Side-chain replacements in a nanobody against an MmcQ/YjbR family protein

The target was an MmcQ/YjbR family DNA-binding protein from Alphaproteobacteria: MRLRVDHVPASPRTPVSRFVHRPLDGPFHSATQFEPPFPGPVAGKGHPFWVLEHRGHELHFASPEEIAHVIEVLGQRALPKPRALGAQQAAVNSHWLSRMDKAWLSWKVRQEIVRKLTEVLA

The starting binder was a 118-residue nanobody: EVQLVESGGGLVQPGGSLTLSCAASGSTSGILTMAWYRQAPGKKRELVAGILIKNLILYADSVKGRFTISRDNAKNSVYLQMNSLRAEDTAVYYCAVKLTDDLNDRHWGQGTLVTVSS

This is the structural model for those sequences.
């Protein structure tokens, strides 16, 4: 399981983004202001973009807040149902948890993901 | 540049209490995460407690229920209340911060020694 940071020319969006960053000036896809905001570019590099890789699959993060959100969700012993998460943040059928590789959702693998992401944040 | 100064370490008997303090100075506007680590002789440095973004608070399992981390943003300070101290809590305790623009870059204080001995 590897975590890397890339830098990209434009502020990225990920499947996690709409569950963390609330748009302030219109619908999510067209908004330019968010709460919390996405990170600005690092001079000479671009916008940070985090990638967690495991067994040929990737989980992407556009912000530290997205990393923290995934820690909170995957750290729960019993995963919340997509309907409960969607009712809190967005439409149920588009929840990032529903799109994860099934092999990532075992308690053992989720504990490893949480530990790795916690090391990045802590 | 950010500078971190720990204080509050010392010698205490088992079952006793100490409060550690860490004051951040210099370029503090970019601090994302404040945490306490400890390192016992011959062991790796380990996370004890952290206040992460969105007020996510983490504790090592060995200290849960005994230690409490708190933060005073007005003073740019983080505190570790250590209660019910045990001999295995003996270590050098380090304050650490991470900045918003580089999660790979951690800044450390000098450390403060806590000795728990009868």
């Amino acid at each position: 399981m590897r975590l890397r940071v890339d830098h990209v020319p434009a502020s990225p969006r990920t499947p996690v983004s709409r569950f963390v960053h609330r748009p302030l000036d219109g619908p999510f896809h067209s908004a330019t202001q968010f709460e919390p905001p996405f990170p600005g570019p690092v001079a000479g590099k671009g916008h940070p973009f985090w990638v967690l890789e495991h067994r040929g699959h990737e989980l992407h993060f556009a912000s530290p807040e997205e990393i923290a959100h995934v820690i909170e969700v995957l750290g729960q012993r019993a995963l919340p149902k997509p309907r409960a998460l969607g009712a809190q943040q967005a439409a149920v059928n588009s929840h990032w948890l529903s799109r994860m590789d099934k092999a990532w959702l075992s308690w053992k693998v989720r504990q490893e993901i949480v530990r790795k992401l916690t090391e990045v944040l802590a | 540049e950010v500078q971190l100064v720990e204080s509050g370490g010392g010698l205490v008997q088992p079952g006793g209490s100490l409060t550690l303090s860490c004051a951040a100075s210099g370029s503090t506007s970019g601090i994302l995460t404040m945490a306490w680590y400890r390192q016992a002789p011959g062991k790796k440095r380990e996370l004890v407690a952290g206040i992460l973004i969105k007020n996510l608070i983490l504790y090592a399992d060995s200290v849960k229920g005994r230690f409490t981390i708190s933060r005073d943003n007005a003073k740019n300070s983080v505190y570790l209340q250590m209660n019910s101290l045990r001999a295995e809590d003996t270590a050098v305790y380090y304050c650490a911060v991470k900045l918003t623009d580089d999660l790979n870059d951690r800044h450390w204080g000098q450390g403060t020694l806590v000795t728990v001995s009868s």

The site centred on two helical stretches of the target, P64 to E72 and T118 to L121, and on A122, which ends the chain shown. The nanobody laid CDR2 across both helices, while CDR1, CDR3 and framework Y37 hydrogen-bonded to the backbone at the target's tail. Numbering is sequential along each chain and follows no antibody scheme. All structures and binding changes here were computed, not measured.

Each mutant was built on the baseline, meaning the best design so far, and compared with it. The first was L103I+R106Q, in CDR3. Binder L103 had rested on target W50, P64 and V120, and R106 had hydrogen-bonded to the backbone of target E119 and A122. The pair ranked lower and could not be placed reliably. Glutamine may have lacked arginine's reach and charge, but either replacement could have been responsible.

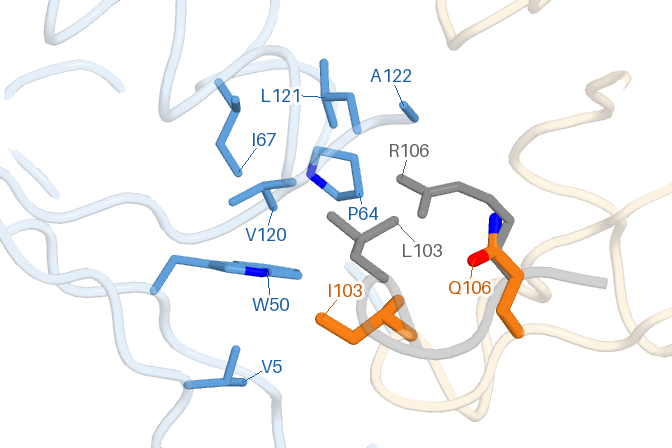
L103I+R106Q near target W50, P64 and V120 to A122, with old side chains gray, new ones orange and target residues blue. In every panel, a dashed line is a polar contact in that particular model; the text goes by what most predictions agree on, which may be fewer bonds.

K98V replaced a CDR3 lysine that lay along target V120, L121 and A122 and hydrogen-bonded to the V120 backbone. It was predicted to impair binding, and the pose became uncertain. Valine was probably too short for this position, and its side chain cannot donate a hydrogen bond.

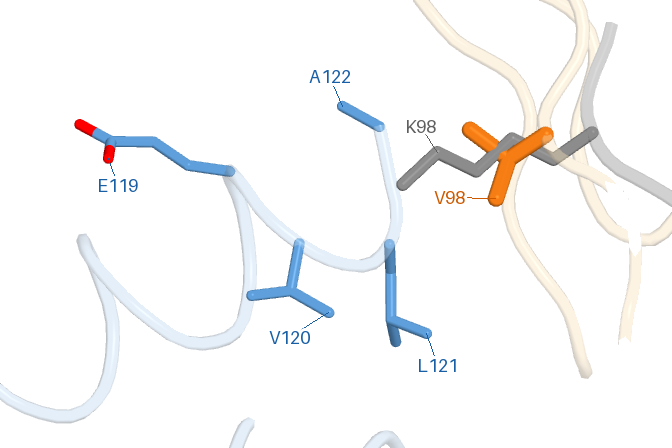
K98V beside target E119 to A122.

I53V removed a carbon from a CDR2 side chain touching target P64, E65 and A68. This mutant ranked higher and became the baseline. Valine kept P64 and E65 but gave up A68. A smaller residue may have sat more comfortably against the helix, though the contacts alone did not explain the gain.

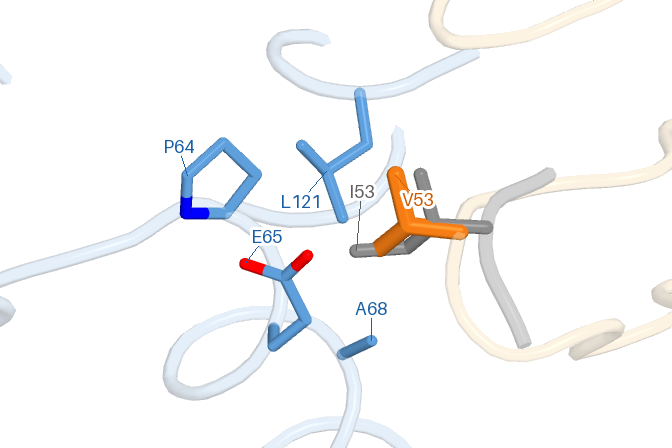
I53V with target P64, E65 and A68.

In L56I+D101N, the CDR2 leucine had covered target A68, I71 and E72, while the CDR3 aspartate had no regular partner. The ranking hardly moved, so the baseline stayed. I56 retained only target A68, N101 reached target V42, and several neighbouring contacts shifted or disappeared. Gains and losses may have cancelled.

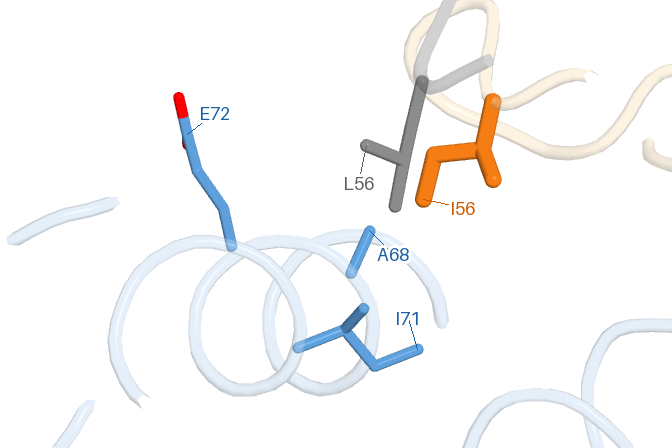
L56I with target A68, I71 and E72.

L52Y+D102L changed a CDR2 leucine seated on target L121 and A122, along with a CDR3 aspartate lacking lasting contact. It ranked far lower, with no dependable pose. I suspected that the tyrosine ring crowded the target's tail, although the lost charge at binder position 102 could also have mattered.

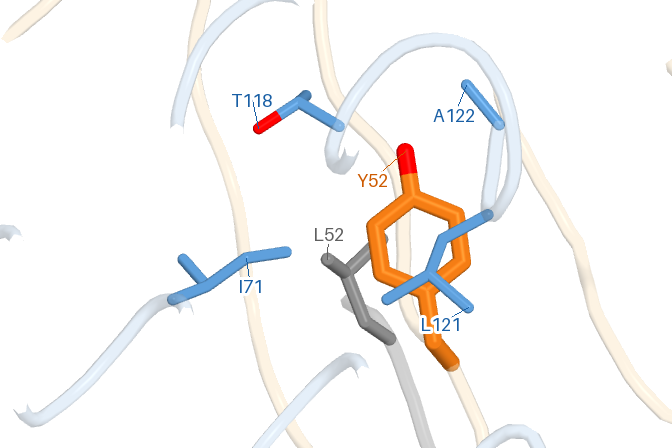
L52Y among target I71, T118, L121 and A122.

L52Q+R106K altered the same leucine and the arginine that held the backbone of target E119 and A122. The combination was predicted to impair binding severely, and no clear arrangement emerged. A polar amide plausibly suited the nonpolar patch poorly, and lysine offers fewer hydrogen-bonding options than arginine, but the effects were not separated.

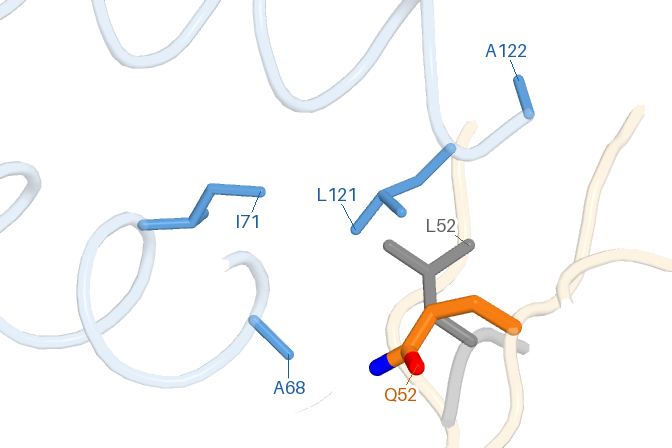
L52Q near target A68, I71, L121 and A122.

L58I+N104D involved a CDR2 leucine against target T118 and a CDR3 asparagine with no consistent contact. Predicted binding improved, and both replacements joined I53V in the baseline. I58 stayed on T118, while D104 only grazed target V5. These contacts offered little explanation, and neither replacement could be credited alone.

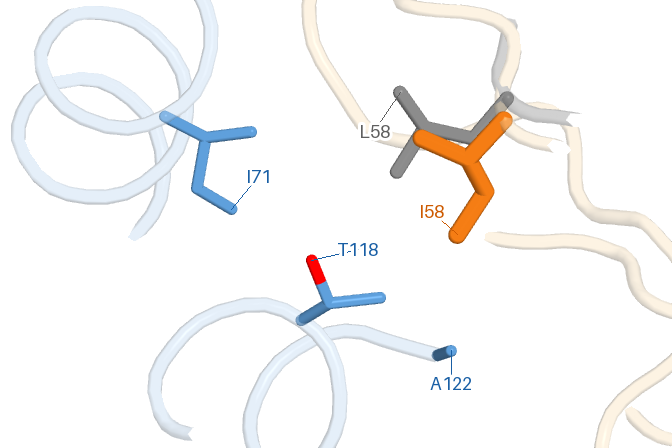
L58I with target I71, T118 and A122.

V53I+K54G restored isoleucine where valine met target P64 and E65, and removed the adjacent lysine side chain, which leaned on E65. The mutant ranked lower. I53 had the same partners as valine, and G54 had none, although binder K98 picked up target L121. The result agreed with the earlier preference for valine, but losing a positive charge near glutamate, or loosening the loop with glycine, might have contributed.

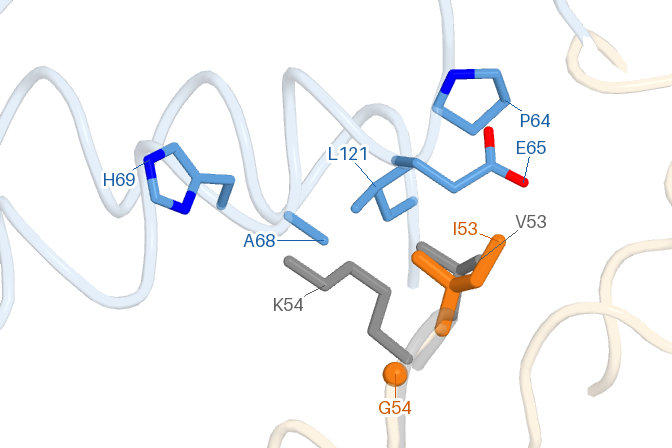
V53I+K54G facing target P64, E65, A68 and H69.

T33Y+L103I changed the CDR1 threonine that hydrogen-bonded to the target's L121 backbone and the leucine then touching target W50 and P64. It ranked far below the baseline and gave no trustworthy pose. Tyrosine carries its hydroxyl much farther out than threonine, so it may have overfilled a tight space, though it was not tested alone.

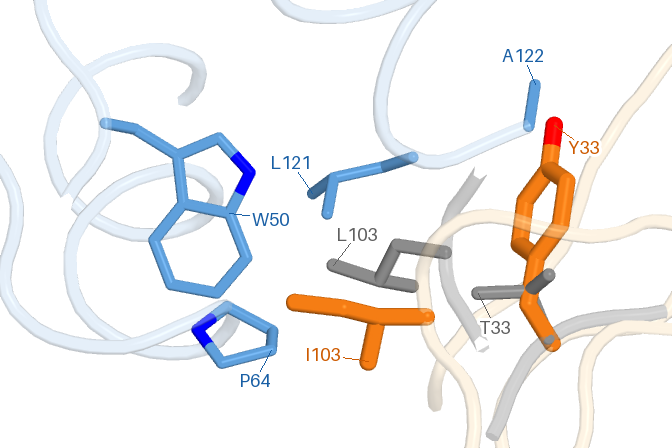
T33Y+L103I laid onto the earlier design's pose, with target W50, P64, L121 and A122.

L52T was a single replacement of the leucine on target L121 and A122. It was predicted to impair binding greatly, leaving the binder's placement unresolved. This isolated position 52 as important, probably because the patch needed more hydrocarbon surface than a short, polar threonine could supply.

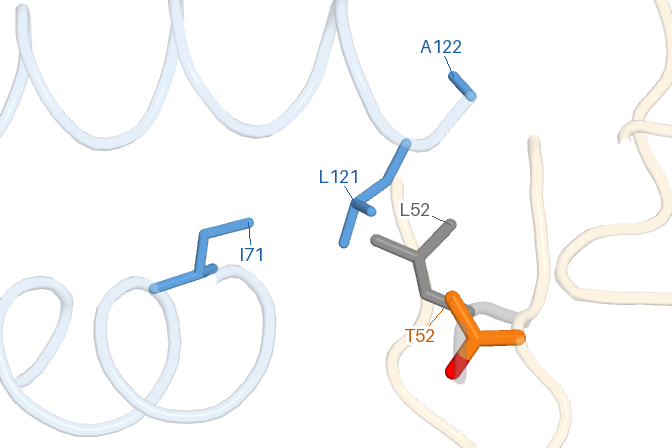
L52T beside target I71, L121 and A122.

T33D put a carboxylate in place of the hydroxyl at the target's L121 backbone. The mutant ranked much lower, without a reliable structure of the complex. Charged aspartate cannot donate a hydrogen bond, and it was probably repelled by the exposed carbonyl oxygens at the helix end.

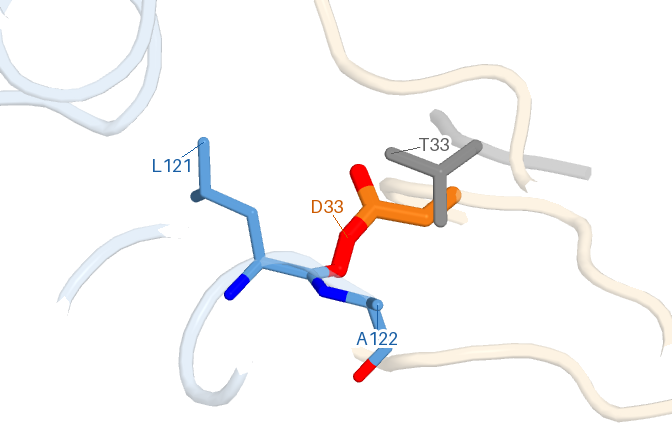
T33D next to target L121 and A122.

L52I+L56I moved the branch point in both CDR2 leucines, the first on target L121 and A122, the second on target A68, I71 and E72. Predicted binding was essentially unchanged, and neither was kept. I52 added target T118, while I56 lost E72, amid small rearrangements nearby. Position 52 apparently tolerated a new shape when size and nonpolar character were preserved.

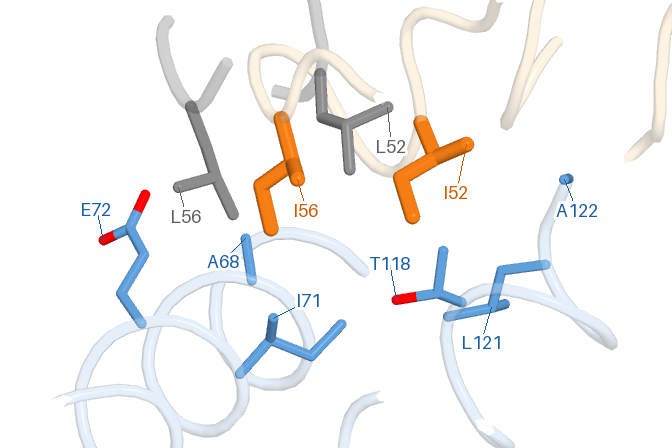
L52I+L56I with target A68, I71, E72, T118, L121 and A122.

In K98R+L103I, the lysine had bonded to the target's V120 backbone and touched A122, and the leucine had met target W50 and P64. The mutant ranked about level, leaving the baseline in place. R98 hydrogen-bonded to the backbone of target V120, L121 and A122, and I103 added target P39 and P48. Binder D104 gained a hydrogen bond to target H7 and a salt bridge to target K45, but binder T33 lost its backbone bond. Extra contacts thus brought no net benefit. The tolerance of I103 here also pointed toward R106Q and T33Y as the likelier causes of the earlier losses.

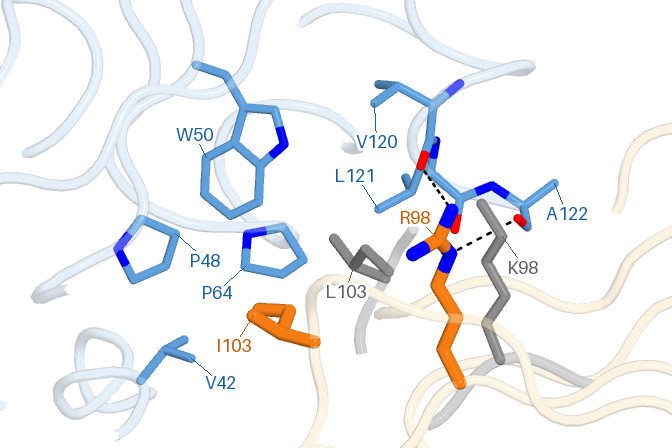
K98R+L103I with target P48, W50, P64 and V120 to A122.

L56R+R106V put arginine in place of the leucine on target A68, I71 and E72, and valine in place of the arginine bonded to target E119 and A122. It ranked far lower, and its pose was unreliable. Valine could not reproduce arginine's side-chain hydrogen bonds, and R56 may have fitted a largely nonpolar contact badly despite the nearby glutamate.

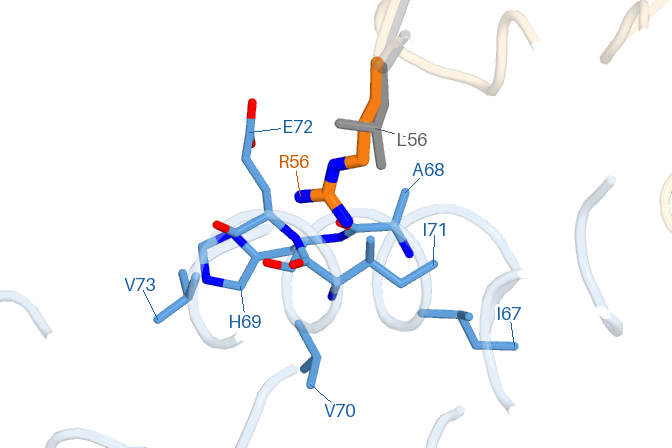
L56R laid onto the earlier design's pose, along target I67 to V73.

V53R+K98R introduced arginines for the valine on target P64 and E65 and the lysine on target V120 and A122. This was predicted to impair binding sharply. R53 formed a salt bridge with E65 and R98 bonded to the target's E119 backbone, but the binder shifted. Its Y37, K54 and L56 lost target A122, E65 and I71, respectively. Since R98 had been tolerated before, the bulk at position 53 was the likelier cause.

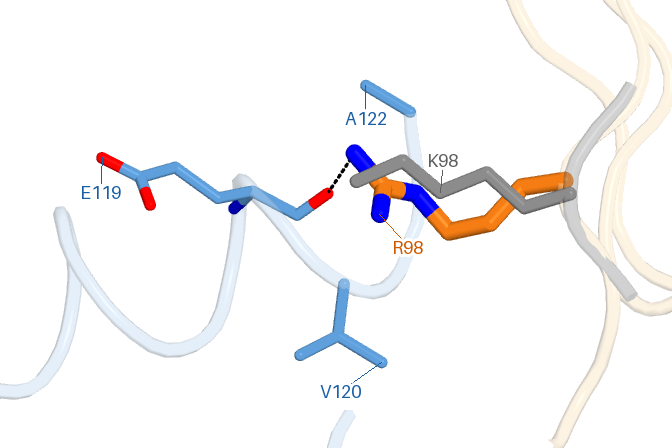
K98R near target E119, V120 and A122, with the old binder laid onto the new pose.

T33S+D101Y trimmed the threonine bonded to the target's L121 backbone and replaced an aspartate that had no settled contact. It ranked higher, and both replacements entered the baseline. S33 kept the hydrogen bond, while Y101 lay against target P64, V120 and L121. Binder V53 and K98 gained target L121, and binder L103 exchanged target W50 for L3. Binder L32 left P64, and K98 lost its backbone bond. Covering nonpolar surface with the ring was an appealing explanation, but serine's share remained unknown.

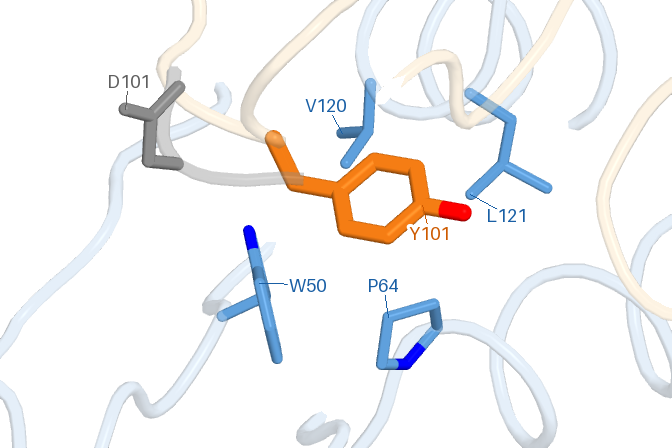
D101Y with target W50, P64, V120 and L121, the old binder laid onto the new pose.

V53K+K98M changed the valine now touching target P64, E65 and L121, and the lysine lying along target V120 to A122. The mutant fell far lower in the ranking. K53 made a salt bridge to E65, M98 kept only A122, and the pose moved. Despite some new packing, binder S33 lost its hydrogen bond and binder L52 lost target A122. As with R53, a long charged residue may have displaced the binder, though removing the charge at 98 could also have hurt.

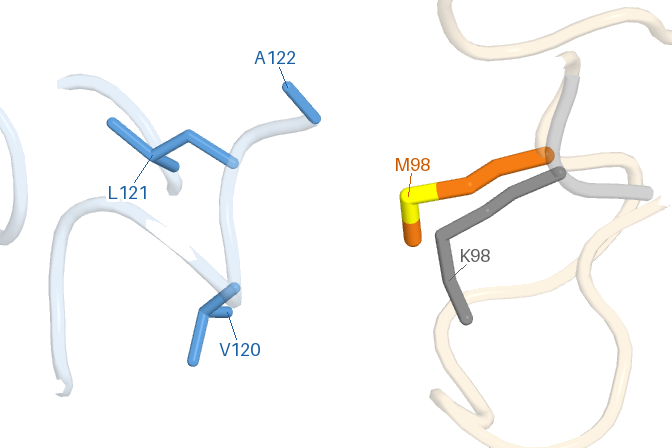
K98M beside target V120 to A122, with the old binder laid onto the new pose.

K98R alone replaced that same lysine along target V120, L121 and A122. It ranked about the same and was not adopted. Arginine hydrogen-bonded to the backbone of target E119, V120 and A122 but no longer touched L121. The new bonds may merely have repaid the cost of stripping water from the groups involved.

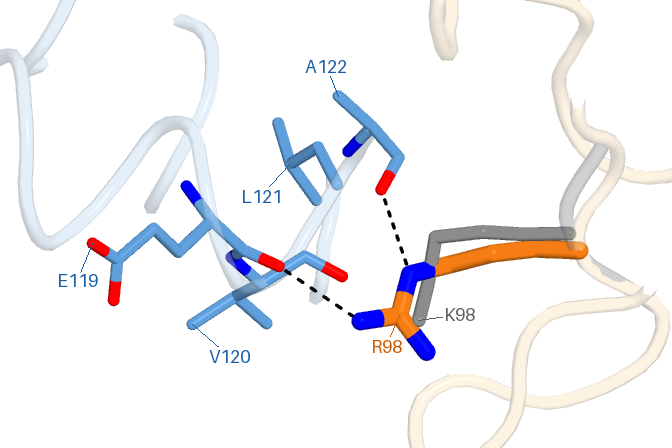
K98R against target E119 to A122.

The best design overall was T33S+I53V+L58I+D101Y+N104D, which ranked far higher than the start and had a confidently predicted interface: EVQLVESGGGLVQPGGSLTLSCAASGSTSGILSMAWYRQAPGKKRELVAGILVKNLIIYADSVKGRFTISRDNAKNSVYLQMNSLRAEDTAVYYCAVKLTYDLDDRHWGQGTLVTVSS

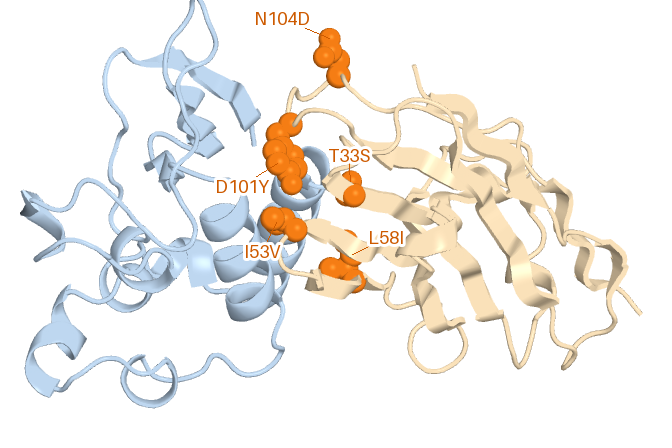
The whole final complex, with the target pale blue, the binder pale orange and side chains that differ from the start as orange spheres.

Taken together, the predictions favored a binder that offered hydrogen-bond donors to the target's tail backbone and nonpolar surface to the adjoining helices. On the binder, that meant a small hydroxyl residue at 33, lysine or arginine at 98, and arginine at 106, although 106 was only changed in pairs. Framework Y37 and L47 also held target A122 but were never varied. For packing, the predictions favored leucine or isoleucine at 52 and 56 and a compact valine at 53, with K54 retained. Isoleucine at 58 was favored together with D104, and tyrosine at 101, over target P64, V120 and L121, together with S33.

The predictions argued against polar or aromatic residues at binder position 52, acidic or bulky ones at 33, and loss of the long basic side chains at 98 and 106. They also disfavored both mutants with a long basic residue at 53, where a salt bridge to target E65 came with a shifted pose and lost contacts at the target's tail.